Mutating a minibinder against a DUF1934 protein

The target was a DUF1934 domain-containing protein from Lactococcus termiticola: MLDSKEEELIHNEFDGTFKKLSQGSALNYVNEEGEKVLLKFDESGLSMSRYTAEGALVMRFNRDLETQMKFPGLGPLELLTDQYHLDEARGLLSVHYRLAQKGQAFSSYQLNIHWGEQNV

The starting binder had 77 residues: MKKKLSLQEKGRVYLLALKEVFKDKPLPFFEFDPNQPFSRSQIFFLRFIMFPFLDSGNKKAIEAYKEAKREVYEELQ

Folding the sequences together gives this model.
Amino acid sequence: MLDSKEEELIHNEFDGTFKKLSQGSALNYVNEEGEKVLLKFDESGLSMSRYTAEGALVMRFNRDLETQMKFPGLGPLELLTDQYHLDEARGLLSVHYRLAQKGQAFSSYQLNIHWGEQNV
Amino acid sequence: MKKKLSLQEKGRVYLLALKEVFKDKPLPFFEFDPNQPFSRSQIFFLRFIMFPFLDSGNKKAIEAYKEAKREVYEELQ
């Protein structure tokens, strides 16, 4: 179970499903906007997919490689993963990253994902 | 739940929220006019920048997003 109904965390609390894969892990949940979210991750990176009525939006994080997202008429956005820390035993994934255009970062983010039910 | 927003109304929410988050510096790429129709590319671009703030739990961004939604809903009433 991925949900904690105790005191809210900044990253929100959702009911979801965790599944261990042959390579990595998958989490899925429905966010506060009602969109299905699928997270797939392993030691090297995270793929975060949001499924909306208007289409899927996918963000890819890789600890070693820059990734890009293209927007016709606006040029690509570069996604720079600064830190990527996965602790599966504690159910924690922490990703620090920036968005940049033409090599100039303009925004930074911290994504912290916690899953699991309780300590043993 | 409130009435579902159109794609254009969602774009306006994103722009209003991001203008508040980035108020001390220009928007990264364009000064989009909130009173003109947005292209689909513009809306997804704004969303791609906005939603990471929400995913990370950034308090300032969450407050700006909720306020922007409230303003857009009021305009529709």
């Amino acid at each position: 179970m991925l949900d904690s109904k105790e005191e809210e965390l900044i990253h929100n609390e959702f009911d979801g499903t965790f599944k261990k894969l042959s390579q990595g892990s998958a989490l899925n949940y429905v966010n506060e906007e009602g969109e299905k979210v699928l997270l797939k991750f392993d030691e090297s990176g995270l793929s975060m997919s949001r499924y909306t009525a208007e289409g899927a939006l996918v963000m890819r994080f890789n600890r070693d490689l820059e990734t890009q997202m293209k927007f016709p008429g606006l040029g690509p956005l570069e996604l720079l993963t600064d830190q990527y820390h996965l602790d599966e035993a504690r159910g924690l994934l922490s990703v620090h990253y920036r968005l940049a255009q033409k090599g100039q970062a303009f925004s930074s983010y911290q994504l912290n994902i916690h899953w699991g039910e309780q300590n043993v | 739940m409130k009435k579902k927003l159109s794609l254009q109304e969602k774009g306006r929410v994103y722009l209003l929220a991001l203008k508040e988050v980035f108020k001390d510096k220009p928007l990264p790429f364009f000064e989009f006019d909130p009173n003109q129709p947005f292209s689909r590319s513009q809306i997804f671009f704004l969303r791609f920048i906005m939603f990471p703030f929400l995913d990370s739990g950034n308090k300032k961004a969450i407050e700006a997003y909720k306020e922007a939604k409230r303003e857009v809903y009021e305009e529709l009433q």

The site consisted of strands and loops. The binder's second helix lay across a hydrophobic patch that included target Leu57, Met59, Phe71, Leu77 and Tyr109, with target Glu33, Glu35, Arg50 and Glu54 offering charged partners. Each trial mutated the parent sequence, meaning the best design up to that point. All structures and outcomes were computed predictions, with no experimental confirmation.

In trial 1, F53L appeared highly detrimental to predicted binding. Leucine still rested against target Tyr109, as phenylalanine had, so the loss may reflect a flat aromatic ring fitting that tyrosine better than a branched side chain.

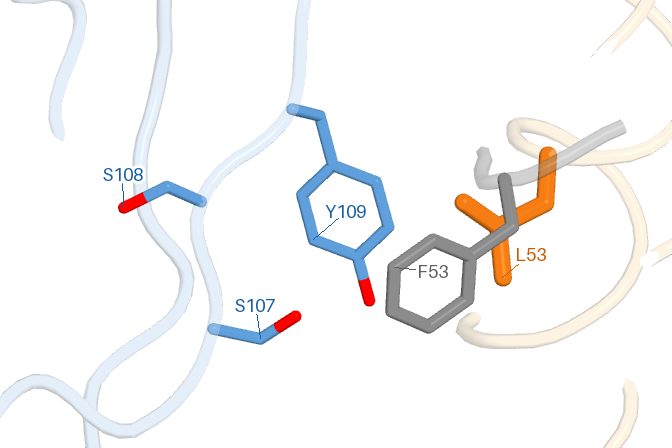
F53L near target Ser107 and Tyr109, with the old side chain gray, the new one orange and target residues blue. In every panel, a dashed line is a polar contact in that particular model; a bond that most other predictions lack is treated as absent in the text.

In trial 2, the F22S, F44V, F48M and D55Y variant was predicted to perform far worse than the parent sequence. It could not be placed reliably on the target. Removing three interface rings and a salt bridge to target Arg50 probably stripped away too much at once.

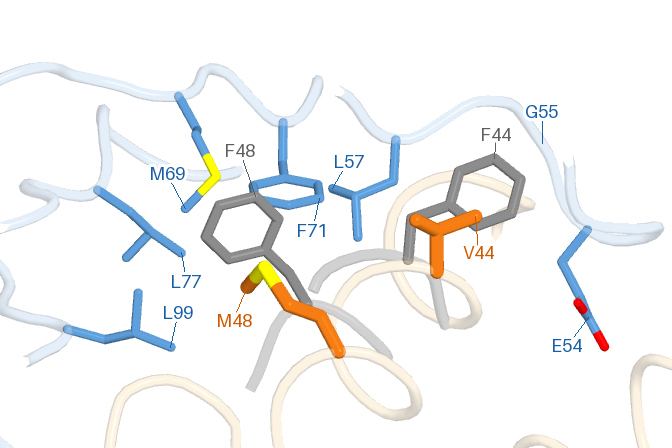
F48M and F44V near target Glu54, Leu57 and Phe71.

With F32Q, F53K and G57A in trial 3, modelled binding fell far short of the parent's. Binder Lys53 traded packing against target Tyr109 for polar bonds to Glu8 and Ser107, binder Gln32 let go of target Leu74, and binder Ala57 only grazed the surface. The new bonds apparently could not replace the lost packing.

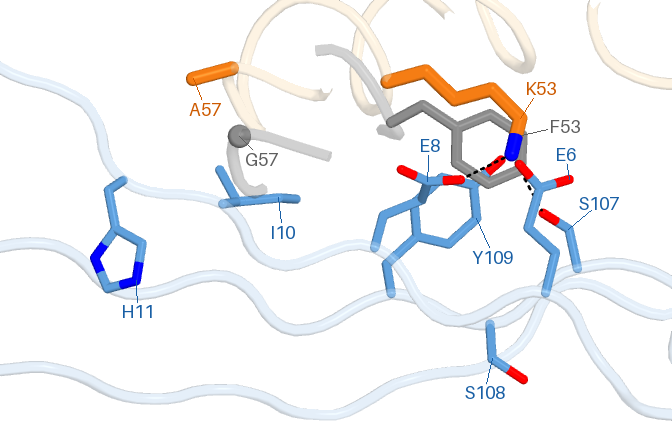
F53K and G57A near target Glu8, His11 and Tyr109.

Trial 4's P28E, R40K, F51Y and P52S form performed better in the prediction and became the parent sequence. Two new hydroxyls found hydrogen-bond partners: binder Tyr51 with target Glu35, and binder Ser52 with target Tyr97. Their predecessors had offered only packing. Binder Glu28 and Lys40 made no stable contact, and bonds to the target's Glu54 backbone and Tyr109 disappeared. The hydroxyls plausibly helped, though no mutation was tested alone.

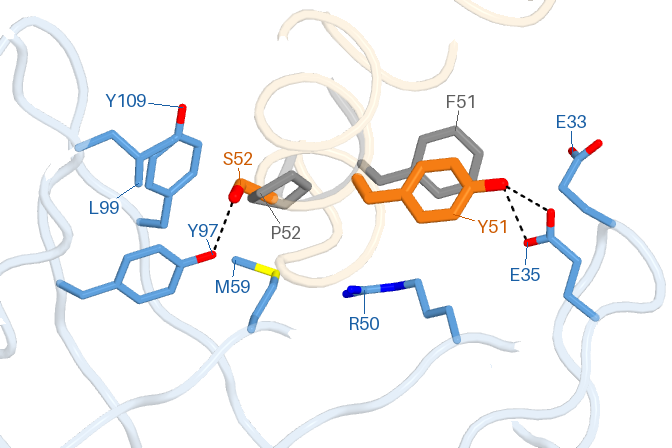
P52S and F51Y near target Glu35, Arg50, Tyr97 and Tyr109.

In trial 5, S52L, F53I and N58W looked very damaging to computed binding. Binder Leu52 could not keep the hydrogen bond to target Tyr97, binder Ile53 met target Tyr109 without a ring, and the tryptophan found no lasting partner.

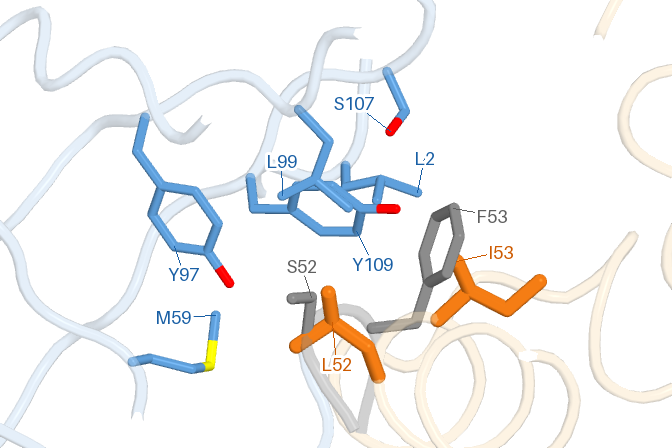
S52L and F53I near target Tyr97 and Tyr109.

The L7P, S41D, R47K and G57A variant of trial 6 was predicted to do worse than the parent. Binder Lys47 formed salt bridges with target Glu35 and Glu54, but binder Asp41 lost serine's hydrogen bond to the backbone of target Pro72. Aspartate normally cannot donate such a bond, and proline may also have strained the first helix.

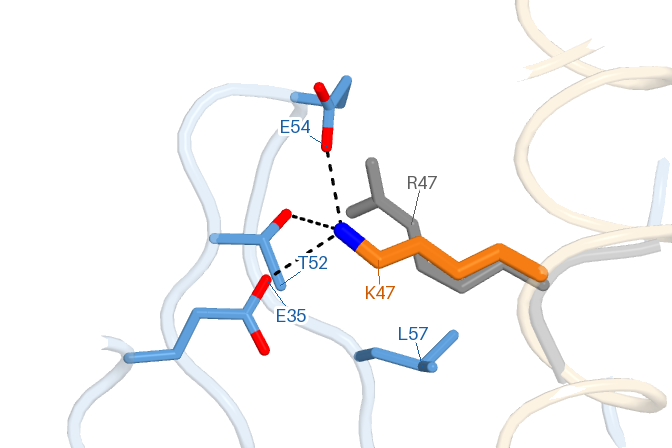
R47K near target Glu35, Thr52 and Glu54.

With R47M alone in trial 7, modelled binding paralleled that of the parent, which was retained. Methionine kept contact with target Leu57 while giving up arginine's hydrogen bond to Thr52 and salt bridge to Glu54. Those polar links seemed to add little net benefit.

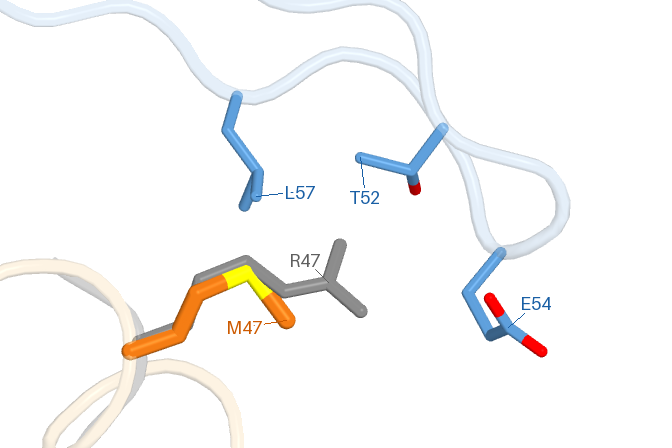
R47M near target Thr52, Glu54 and Leu57.

Trial 8's Y51M, S52Y and F53K form fared far worse in the prediction, with no dependable bound arrangement. It replaced the residues bonding to target Glu35 and Tyr97, along with the ring against Tyr109, probably disrupting this whole stretch of the interface.

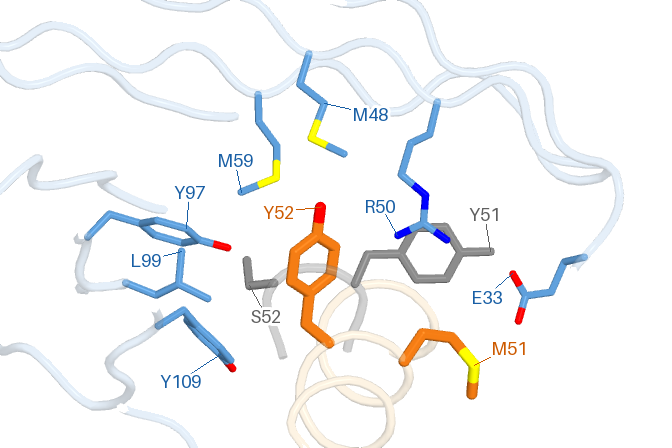
S52Y and Y51M near target Arg50, Tyr97 and Tyr109.

In trial 9, F29M, F45V and R47K appeared inconsequential for predicted binding and were not kept. Binder Val45 still reached target Phe71, Leu74 and Leu77, but not Gln101. Binder Met29 picked up target Leu77 and Gln101, perhaps compensating, while the lysine shifted arginine's salt bridge to target Glu35.

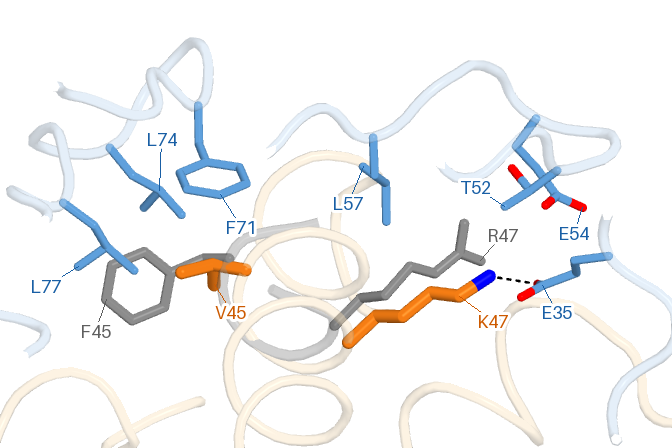
R47K and F45V near target Glu35, Phe71 and Leu77.

The F29Y, F45V, N58L and I62W variant of trial 10 was computed to be on par with the parent, which again stayed. Of its target partners, binder position 45 retained only Phe71. A hydrogen bond from binder Tyr29 to target Gln101, and packing of binder Trp62 against target Glu32, may have balanced that loss.

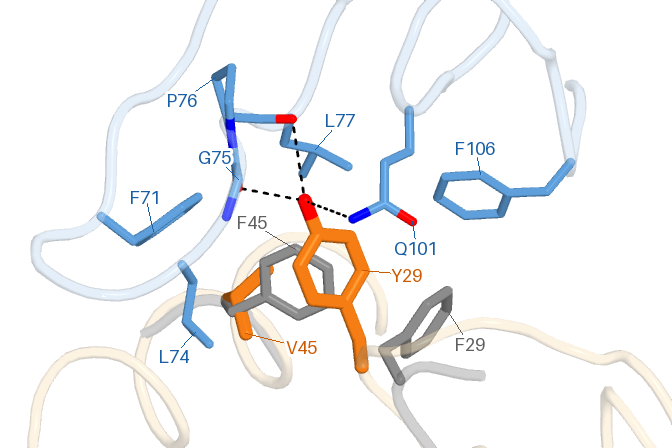
F45V and F29Y near target Phe71, Leu77 and Gln101.

With S41N, R47Y and S52T in trial 11, predicted binding greatly underperformed the parent's. Asparagine preserved the bond to target Pro72, and binder Tyr47 took over Tyr51's bond to target Glu35. Binder Thr52 touched target Tyr97 without hydrogen bonding, suggesting that a hydroxyl there also needs the proper orientation.

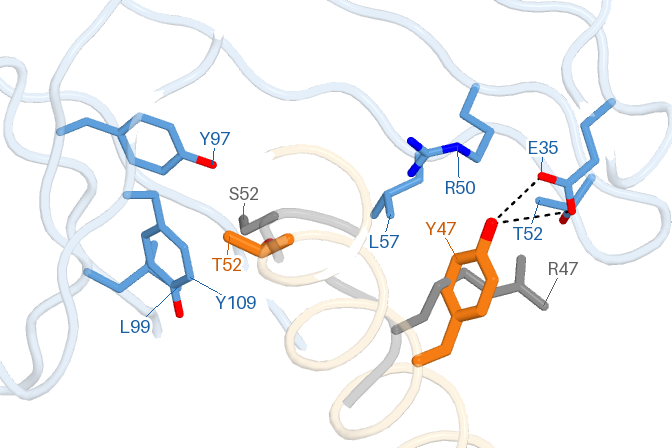
R47Y and S52T near target Glu35, Leu57 and Tyr97.

Trial 12's L7S, F45Y, I49L and E71K form performed worse in the prediction. Binder Tyr45 and Leu49 kept most of the earlier packing, and binder Ser7 gained a bond to target Glu54. However, binder position 45 lost target Gln101, and binder Ser52 lost its bond to target Tyr97, so the cost may have been partly indirect.

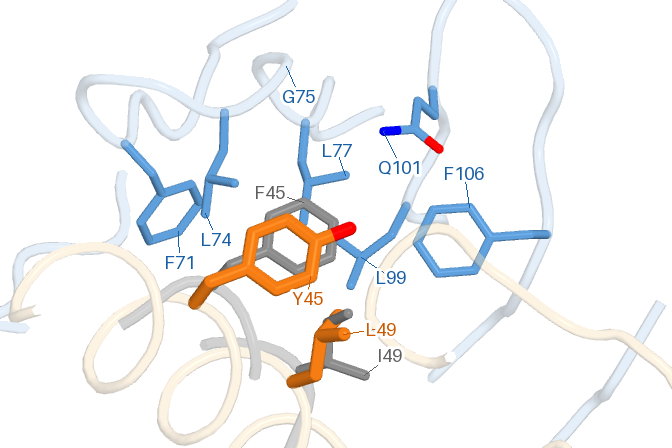
F45Y and I49L near target Leu77, Gln101 and Phe106.

In trial 13, L7K, F29Y, F32M and I62L appeared strongly detrimental to modelled binding. Binder Lys7 paired with target Glu54, which binder Arg47 released, and binder Tyr29 bonded to target Gln101. Meanwhile, binder positions 32 and 62 lost hold of target Leu74 and Ile10, respectively. Lost hydrophobic contact may have outweighed the polar gains.

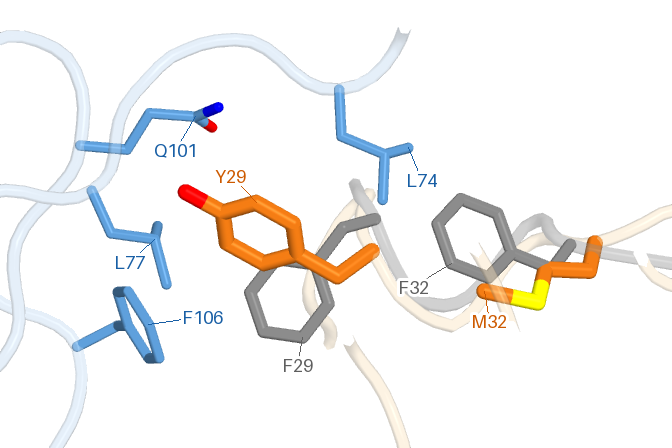
F29Y and F32M near target Leu74, Gln101 and Phe106.

The F48L variant of trial 14 was predicted to bind better and became the parent sequence. Leucine kept phenylalanine's contacts with target Met59, Met69, Phe71 and Leu99, and exchanged Leu77 for Leu57. As the only mutation, it earned the credit, perhaps because a smaller hydrophobe let the helix settle more comfortably. Binder Lys40 also gained a bond to the backbone of target Glu54.

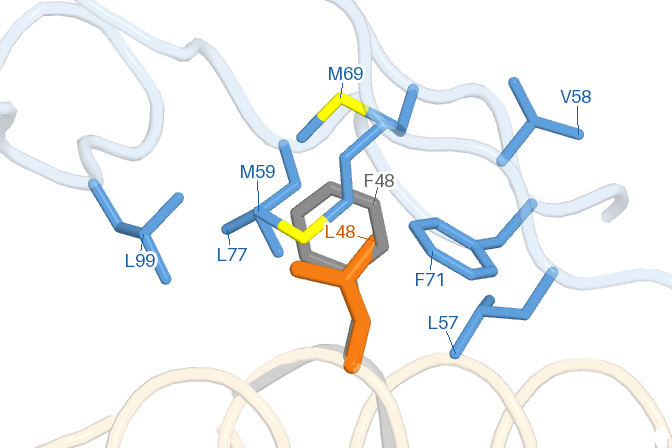
F48L near target Leu57, Met59, Met69, Phe71 and Leu99.

With R47Q, Y51E, F53L and D55P in trial 15, computed binding dropped far below the parent's, and no convincing complex emerged. Glutamate at binder position 51 may have repelled target Glu35, while proline removed the partner of target Arg50 and could have distorted the helix.

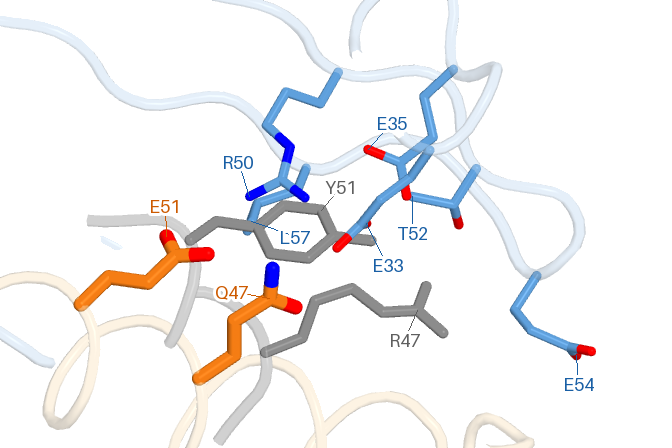
R47Q and Y51E near target Glu35, Arg50 and Glu54.

Trial 16 repeated F53L on the current parent, and this form was predicted to perform worse. Leucine again retained contact with target Tyr109, while binder Phe22 slipped off target Phe106. The apparent preference for a ring thus held in a second background, with a smaller penalty.

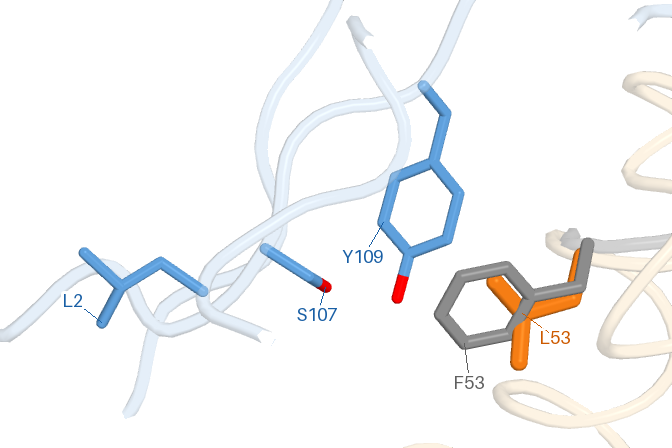
F53L near target Leu2, Ser107 and Tyr109.

In trial 17, L48R, Y51R and S52A looked severely harmful to predicted binding, leaving the binder's placement uncertain. In the parent's arrangement, binder Arg48 would push a charge into the hydrophobic patch, binder Arg51 would approach the like-charged target Arg50, and alanine could not bond to target Tyr97.

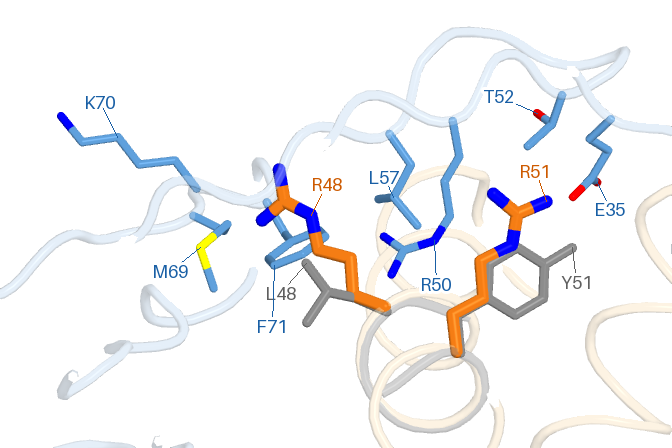
L48R and Y51R laid onto the parent's pose, near target Arg50, Leu57 and Phe71.

The K10R, F45Y and R47M variant of trial 18 was predicted to outperform the parent and replaced it. Binder position 10 moved its salt bridge from target Glu54 to Glu35, and binder Met47 lay against target Thr52 and Leu57 without arginine's polar bonds. Binder Tyr45 kept phenylalanine's packing and added a hydrogen bond to target Gln101, which it had lacked in trial 12. Since R47M alone had been neutral earlier, the other mutations or the combination probably supplied the gain.

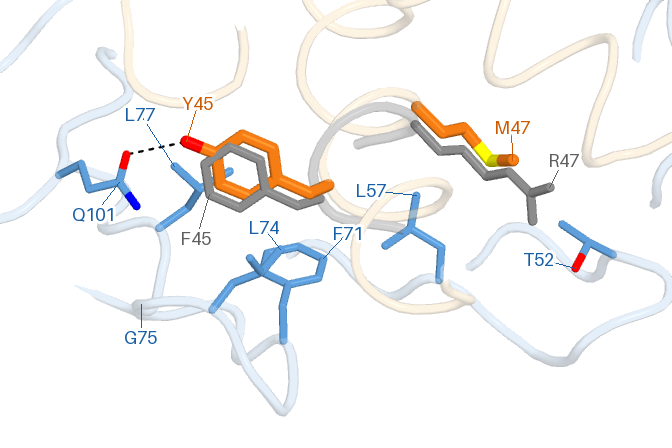
F45Y and R47M near target Thr52, Leu57, Phe71 and Gln101.

With F22W, K25R, Y45F and S56T in trial 19, modelled binding trailed far behind the parent's. Binder Phe45 lacked the hydrogen bond to target Gln101, but binder Trp22 kept its position's partners, and Arg25 and Thr56 gained contacts. The contacts did not readily explain so large a drop.

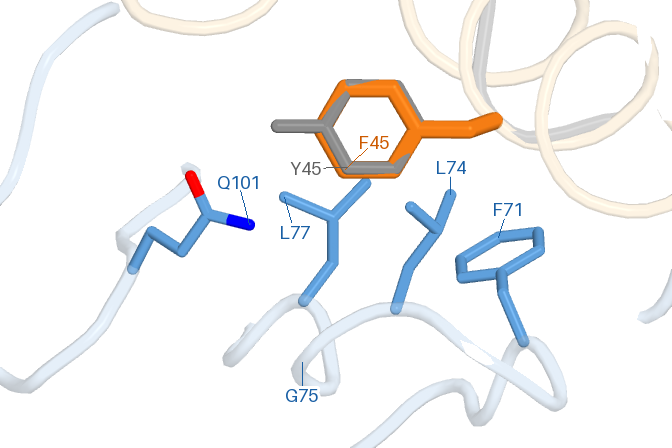
Y45F near target Phe71, Leu74, Leu77 and Gln101.

The best design came from trial 18 and was predicted to bind far better than the start. It carried K10R, P28E, R40K, F45Y, R47M, F48L, F51Y and P52S: MKKKLSLQERGRVYLLALKEVFKDKPLEFFEFDPNQPFSKSQIFYLMLIMYSFLDSGNKKAIEAYKEAKREVYEELQ

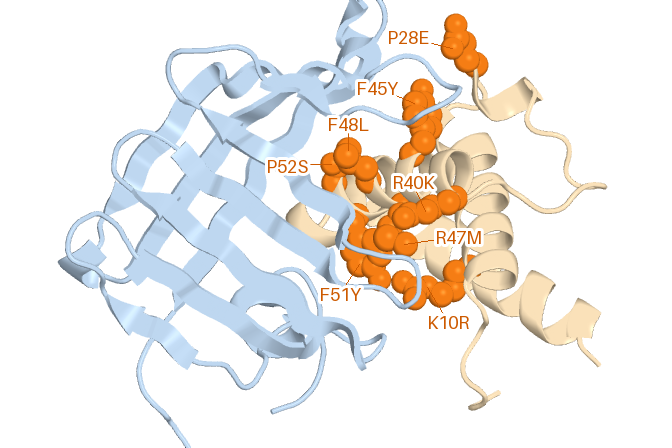
The final complex, with the target pale blue, the binder pale orange and side chains that differ from the start as orange spheres.

For this target, the predictions favored a helix with a well-fitted hydrophobic face. The clearest lessons came from single mutations: leucine over phenylalanine at binder position 48, against target Met59 and Phe71, and phenylalanine over leucine at binder position 53, against target Tyr109. Binder position 47 accepted arginine or methionine.

On the weaker evidence of combined mutations, they favored hydroxyls around that face: binder Ser41 for the backbone of target Pro72, binder Tyr45 for target Gln101, binder Ser52 for target Tyr97, and binder Tyr51 near the target's glutamates. They also favored keeping the binder's Phe32 and Phe44 rings, and its Asp55 opposite target Arg50. They disfavored variants with charges at binder positions 48, 51 or 53, bulkier replacements for Ser52, or new prolines within the helices.